# Redesigning a minibinder against a VRR-NUC domain protein

The target is a VRR-NUC domain-containing protein from Candidatus Nomurabacteria.

Target sequence: MHGPKLAKISNKKFNTWLTKNHFNVLGREFKHRVQSGGWPDFAVINKKGNLEFFEVKSGKHPLDHHQLEILTILKKLGRVRIMRLDGKLKNFKDETPIKLK

Starting binder sequence: MSRREREARELEAKIRRLKEIQRRSSSRFIRVVIQYAISLLTAFREEVREGDPDLAKLRRLVIIFIEHLKEKVRGLNPELEKLFEEVIELLKRN

Every structure and outcome below is a computed prediction, with nothing measured in a lab.

## Trial 1: F29L and L58E

Were the binder to take on F29L and L58E, the predicted result would be a loss of binding. In the starting design, F29 on helix 2 rests against target L26, and L58 on helix 3 against target I73 and L77. The variant cannot be placed reliably on the target, so its contacts are unknown. A charged glutamate facing two hydrophobic residues is a plausible culprit, though the pair leaves that unsettled.

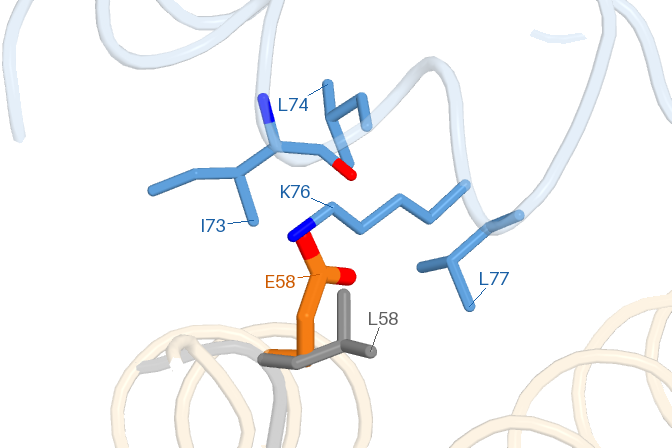
L58E laid onto the starting design's pose, with the old side chain gray, the new one orange, and target I73, L74, K76 and L77 blue. These views use one predicted model apiece and draw its polar contacts as dashes; the text follows the consensus of the predictions, so the two can differ.

## Trial 2: K72L

Let's talk about K72L. It is predicted to help binding greatly, and this variant becomes the current lead. On helix 3, binder K72 packs against target L26 and forms a salt bridge with target E29. Leucine gives up the bridge and only grazes L26. Elsewhere, binder I64 gains target V34, while binder F65 loses target W39. A nonpolar side chain may suit the neighborhood of L26 better, but these contacts do not explain so large a gain.

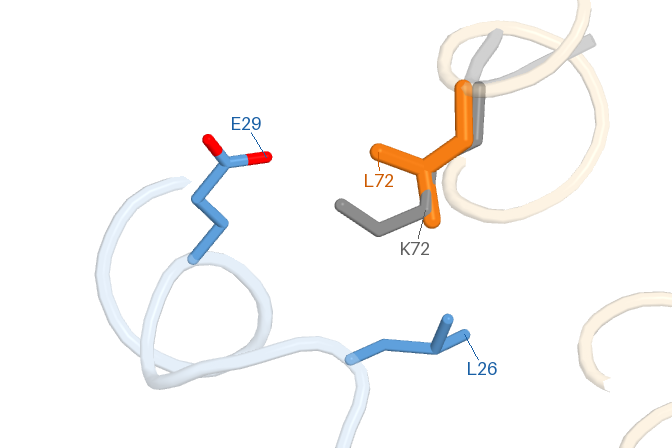
K72L beside target L26 and E29.

## Trial 3: L58E

L58E renders the binder far less potent in the prediction than the current lead. The leucine lies against target I73 and L77, and with glutamate no dependable complex emerges. This time the change stands alone, so it is enough to do the damage. Burying a carboxylate strips away its water, a cost these hydrophobic neighbors probably cannot repay.

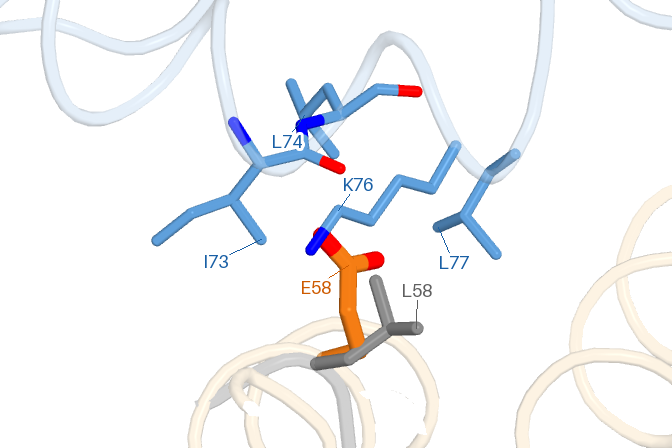
L58E laid onto the earlier design's pose, near target I73, L74, K76 and L77.

## Trial 4: A8V and R16D

For A8V and R16D, the computed binding call is essentially no change, and neither is kept. Both sit on binder helix 1 and make no consistent contact with the target before or after. That separation from the interface probably explains why even a charge reversal has so little effect.

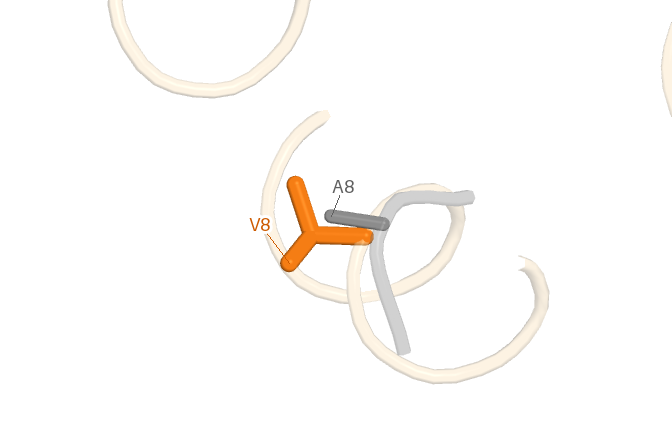
A8V, with no target residue near enough to draw.

## Trial 5: K57A and E71N

As for K57A and E71N, the binder is expected to end up binding worse. In the current lead, K57 on helix 3 forms a salt bridge with target E69, whereas alanine merely brushes target I73. Binder position 71 has no regular partner in either form. Binder F65 also trades target F53 for W39, and binder H68 gains target V34. The lost charge pair seems the likeliest cause.

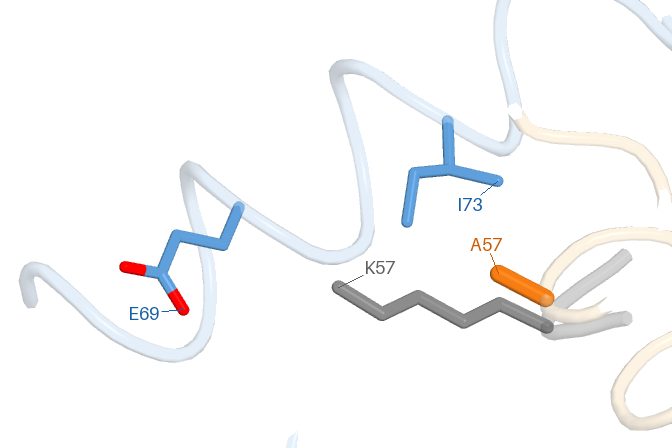
K57A beside target E69 and I73.

## Trial 6: F44M and F65I

Were the binder to adopt F44M and F65I, the modelled result would be a large loss of binding. Binder F44 only skims target L77, but F65 on helix 3 nestles among target F30, L51 and F53. The variant has no trustworthy placement. Isoleucine probably cannot fill this largely aromatic patch as a ring does, although F44M may contribute too.

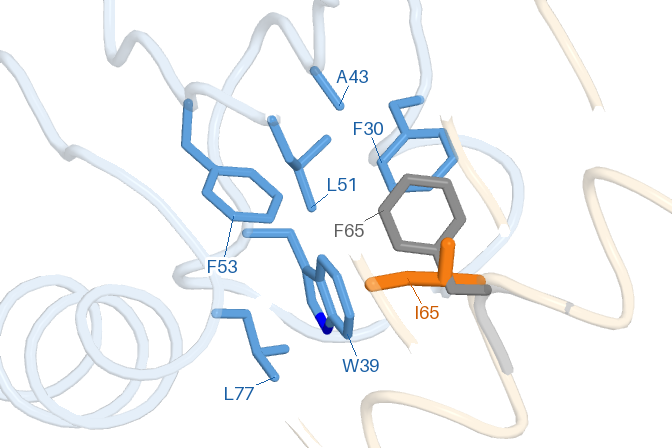
F65I among target F30, W39, A43, L51, F53 and L77.

## Trial 7: E47D and L69Q

Consider E47D and L69Q. Together they hurt predicted binding badly. Binder E47 on helix 2 lies against target K76, while the shorter aspartate hardly reaches target K76 and L77. On helix 3, glutamine loses the light touch that L69 has on target L26. Binder V33 also loses target L26, and binder Q35 loses target I45 and G49. This suggests that helix 2 sits less snugly, though either change could be responsible.

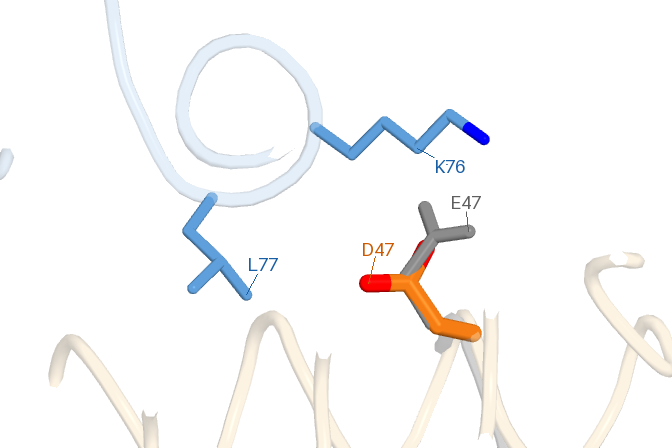
E47D beside target K76 and L77.

## Trial 8: Y36A and S39A

Y36A and S39A leave the binder's predicted potency about where it is, so the current lead stays. On helix 2, Y36 hydrogen-bonds to the backbone of target N24, L26 and A43 and packs against L26, A43, V44, I45 and L51. Alanine keeps only L26 and I45. Binder S39 contacts target N50 and L51 and bonds to the L51 backbone, whereas its replacement just grazes target G49 and L51.

Binder F29 and V33 lose target L26, but binder V32 gains target I45 and binder H68 bonds to the L26 backbone. These gains may compensate. A residue with many contacts is not necessarily indispensable.

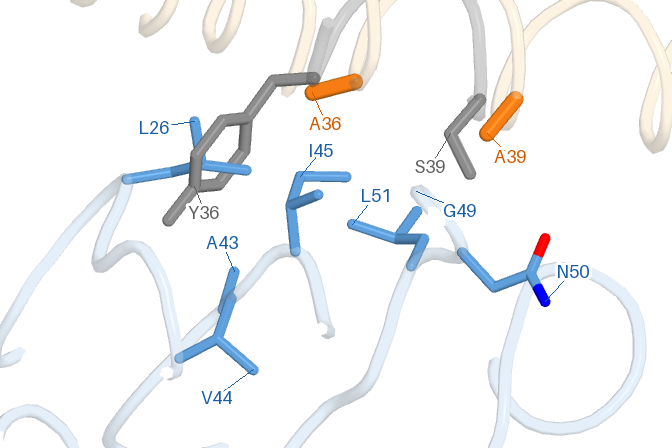
Y36A and S39A near target L26, A43, V44, I45, G49, N50 and L51.

## Trial 9: S39E and L61Y

The predicted binding call for S39E and L61Y is a large loss. Glutamate at binder position 39 keeps target N50 but loses both the packing and the backbone bond with L51. On helix 3, tyrosine retains the contacts of L61 with target W39, I73 and L74 and adds I70. Despite gains elsewhere on that helix, binder F29, V32 and V33 all lose target L26. The bulkier pair may be levering helix 2 away.

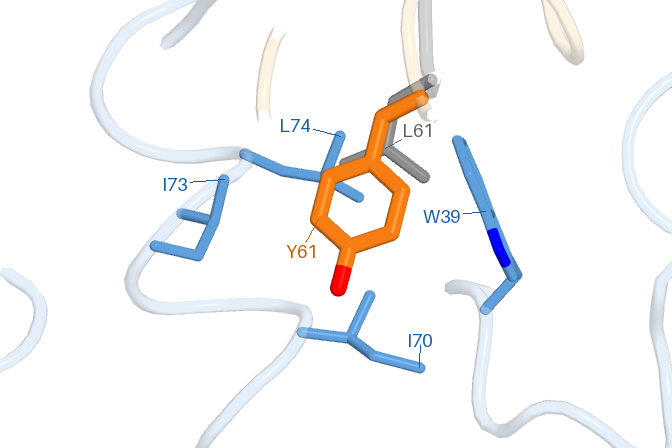
L61Y among target W39, I70, I73 and L74.

## Trial 10: K57A

As for K57A alone, the binder ends up with weaker computed binding. Again the salt bridge to target E69 gives way to a faint touch on target I73. The loss in trial 5 therefore does not require E71N, and a long, positive side chain appears useful near this acidic target residue.

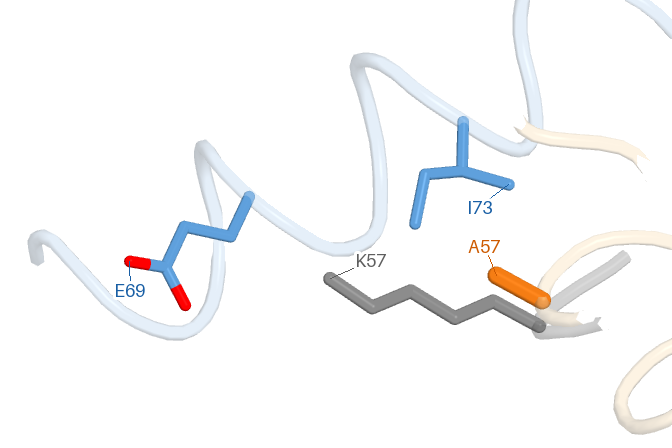
K57A with target E69 and I73.

## Trial 11: L61Y and V62D

Were the binder to carry L61Y and V62D, a steep loss of binding would be expected. In the current lead, these helix 3 neighbors cover hydrophobic surface, L61 meeting target W39, I73 and L74, and V62 meeting target L77. No convincing bound arrangement is found for the variant. Aspartate facing a leucine recalls L58E, but tyrosine also features in trial 9, so charge, bulk or both could be at fault.

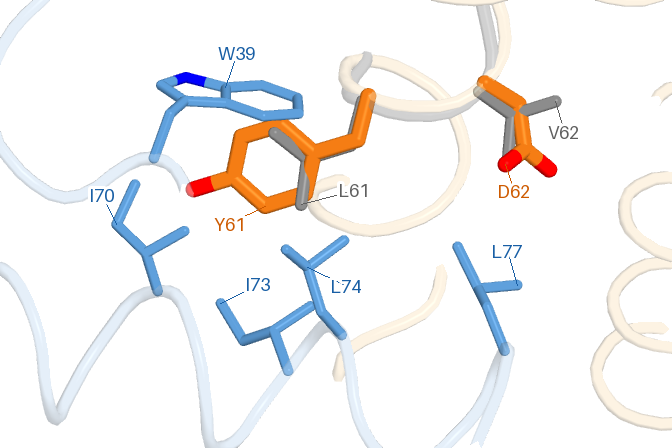
L61Y and V62D laid onto the earlier design's pose, near target W39, I70, I73, L74 and L77.

## Trial 12: F44V and L69R

Let's turn to F44V and L69R. They are predicted to hurt binding severely. Binder F44 and L69 make only glancing contact with target L77 and L26, respectively, yet the variant cannot be positioned with any certainty. Such light contacts do not explain the result. Each position also figures in an earlier large loss, so these hydrophobic residues may help support the binder's own fold.

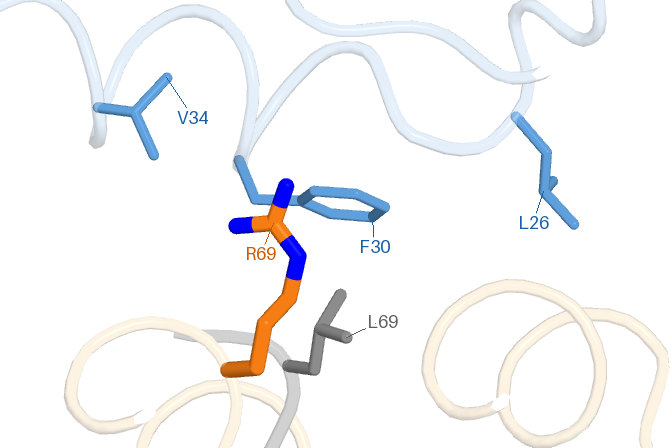
L69R near target L26, F30 and V34.

## Trial 13: A43M and H68L

A43M and H68L render the modelled binder much less potent. Methionine on helix 2 still meets target L77, as the alanine does, and leucine on helix 3 keeps the histidine's contacts with target F30 and R33. The losses lie elsewhere: binder V32 leaves target N24, and binder V62 leaves target L77. Methionine may crowd V62 off their shared partner, but its effect cannot be separated from that of H68L.

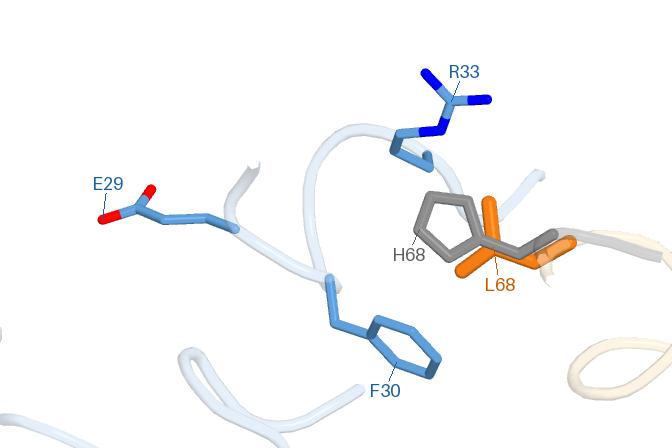
H68L beside target E29, F30 and R33.

## Trial 14: E47L and L61Q

For E47L and L61Q, the computed binding call is a gain, and both join K72L in the current lead. Leucine at binder position 47 packs against target K76 as glutamate does, suggesting that this contact needs reach more than charge. Glutamine at 61 keeps target L74, loses I73, and replaces packing on target W39 with a hydrogen bond. Binder F65 also regains W39. Tryptophan's ring NH can donate to a glutamine oxygen, which may be why a polar residue fits here, though neither change is tested alone.

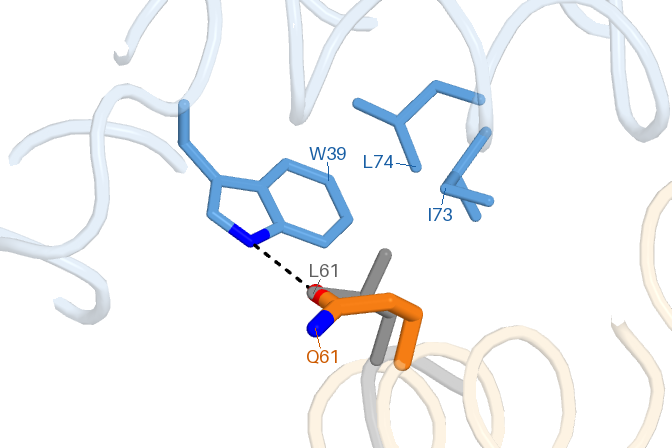
L61Q beside target W39, I73 and L74.

## Trial 15: Y36F and F65W

As for Y36F and F65W, the binder is predicted to end up binding far worse than the current lead. Without its hydroxyl, binder residue 36 loses its bonds to the backbone of target L26 and A43, although most packing survives. Tryptophan at 65 keeps target F30, W39 and F53 but trades target A43 and L51 for L74 and L77. The backbone bond from binder S39 also moves from target L51 to G49. The larger ring may displace helix 2, with the missing hydroxyl possibly adding to the cost.

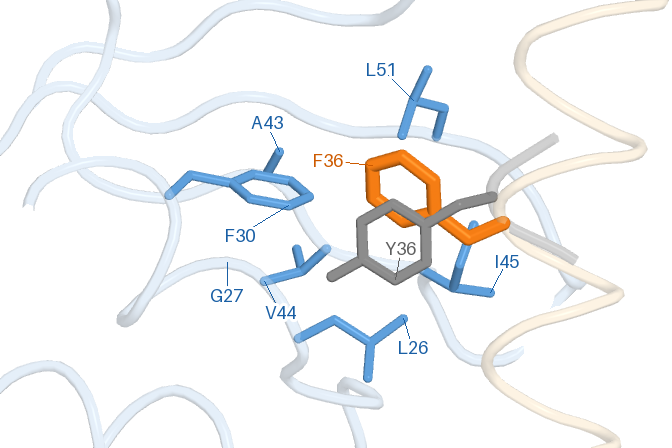
Y36F among target L26, F30, A43, V44, I45 and L51.

## Trial 16: V32N and L58Y

Were the binder to take on V32N and L58Y, predicted binding would fall sharply. On helix 2, asparagine exchanges the valine's packing against target L26 for a hydrogen bond to target N24. Tyrosine at 58 keeps target I73 and K76 but loses L77. In the binder's loop, D52 stops packing against K76, and D54 loses both I73 and its salt bridge to K76. The ring may be too bulky here, and the new hydrogen bond apparently cannot offset the combined losses.

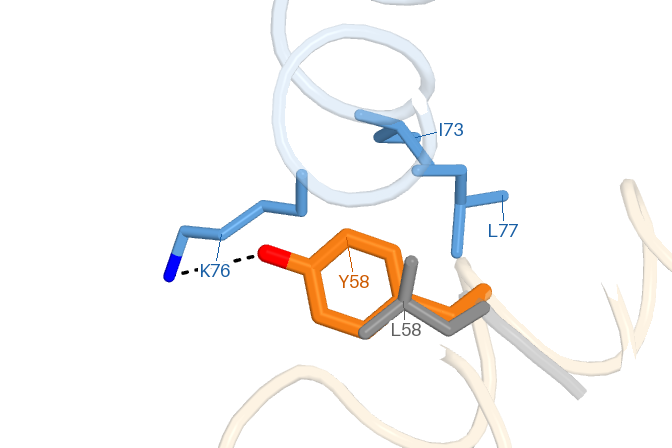
L58Y beside target I73, K76 and L77.

## Trial 17: Y36F and L72A

Take Y36F with L72A. The pair hurts modelled binding. Phenylalanine preserves the tyrosine's packing but cannot bond to the backbone of target L26 and A43, and alanine at 72 loses the leucine's slight touch on L26. Binder V32 and S39 also stop packing against target L26 and N50, respectively. A ring that covers backbone polar groups without bonding to them may be costly, as may a shorter side chain at 72.

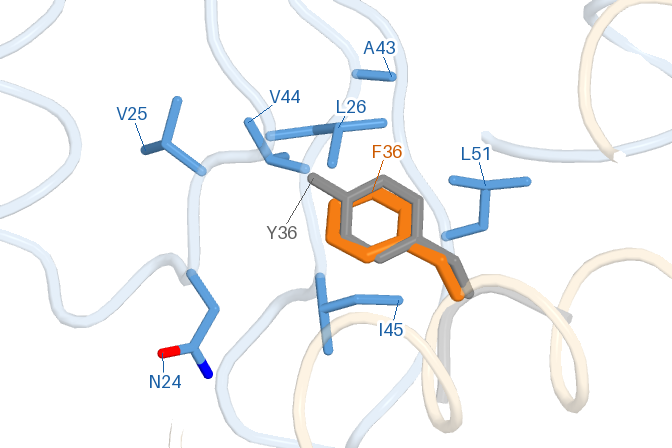
Y36F near target N24, L26, A43, V44, I45 and L51.

## Trial 18: Y36A and H68G

Y36A and H68G render the binder more potent in the prediction, and both enter the current lead. Alanine gives up the tyrosine's backbone bonds and keeps only target L26 and I45. Binder H68 rests on target F30, whereas glycine just skims F30, R33 and V34. Meanwhile, binder Q61 gains target I73, and binder I64 gains target S36 and W39. Removing bulk may let neighboring residues settle closer, though the credit belongs to the pair. Unlike phenylalanine, alanine may also leave the target backbone open to water.

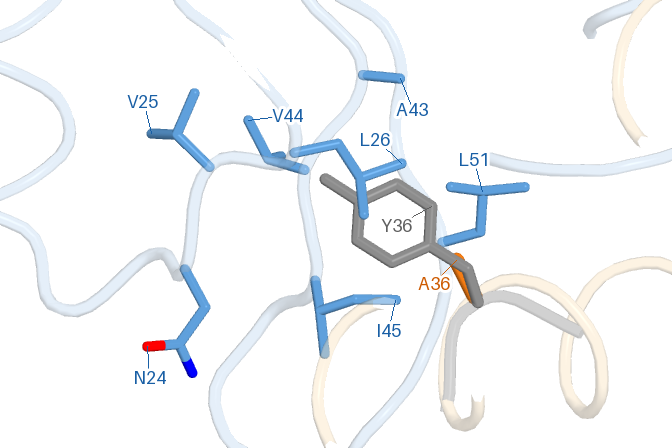
Y36A near target N24, L26, A43, V44, I45 and L51.

## What the target wants from a binder

The best design carries Y36A, E47L, L61Q, H68G and K72L. It is predicted to bind far better than the starting design, with a confidently modelled interface.

Final binder sequence: MSRREREARELEAKIRRLKEIQRRSSSRFIRVVIQAAISLLTAFRELVREGDPDLAKLRRQVIIFIEGLKELVRGLNPELEKLFEEVIELLKRN

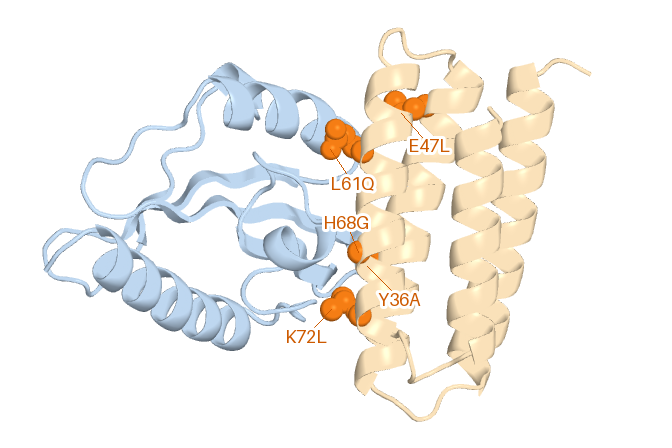
The whole final complex, with the target pale blue, the binder pale orange, and side chains that differ from the start as orange spheres.

The predictions favor a hydrophobic face on binder helices 2 and 3. Binder L40, A43, L58 and V62 gather around target L77, while F65 fills the patch formed by target F30, W39, L51 and F53. Binder L69 and L72 now cover target L26 and F30, and leucine at 72 is the only improvement traced to a single change.

Around that face, they favor polar groups with definite partners: binder Q35 and S39 at the target backbone, Q61 at target W39, and D52 and D54 at target K76. Lysine is preferred to alanine at binder position 57, although its final contact is with target I73. Leucine at 47 is favored together with glutamine at 61, as are small residues at 36 and 68 together.

The predictions argue most directly against a negative charge at binder position 58. From paired changes, they also caution against acids at 39 or 62, extra bulk at 43, 58 or 61, phenylalanine at 36, polar residues at 32 or 69, and replacing F44 or F65.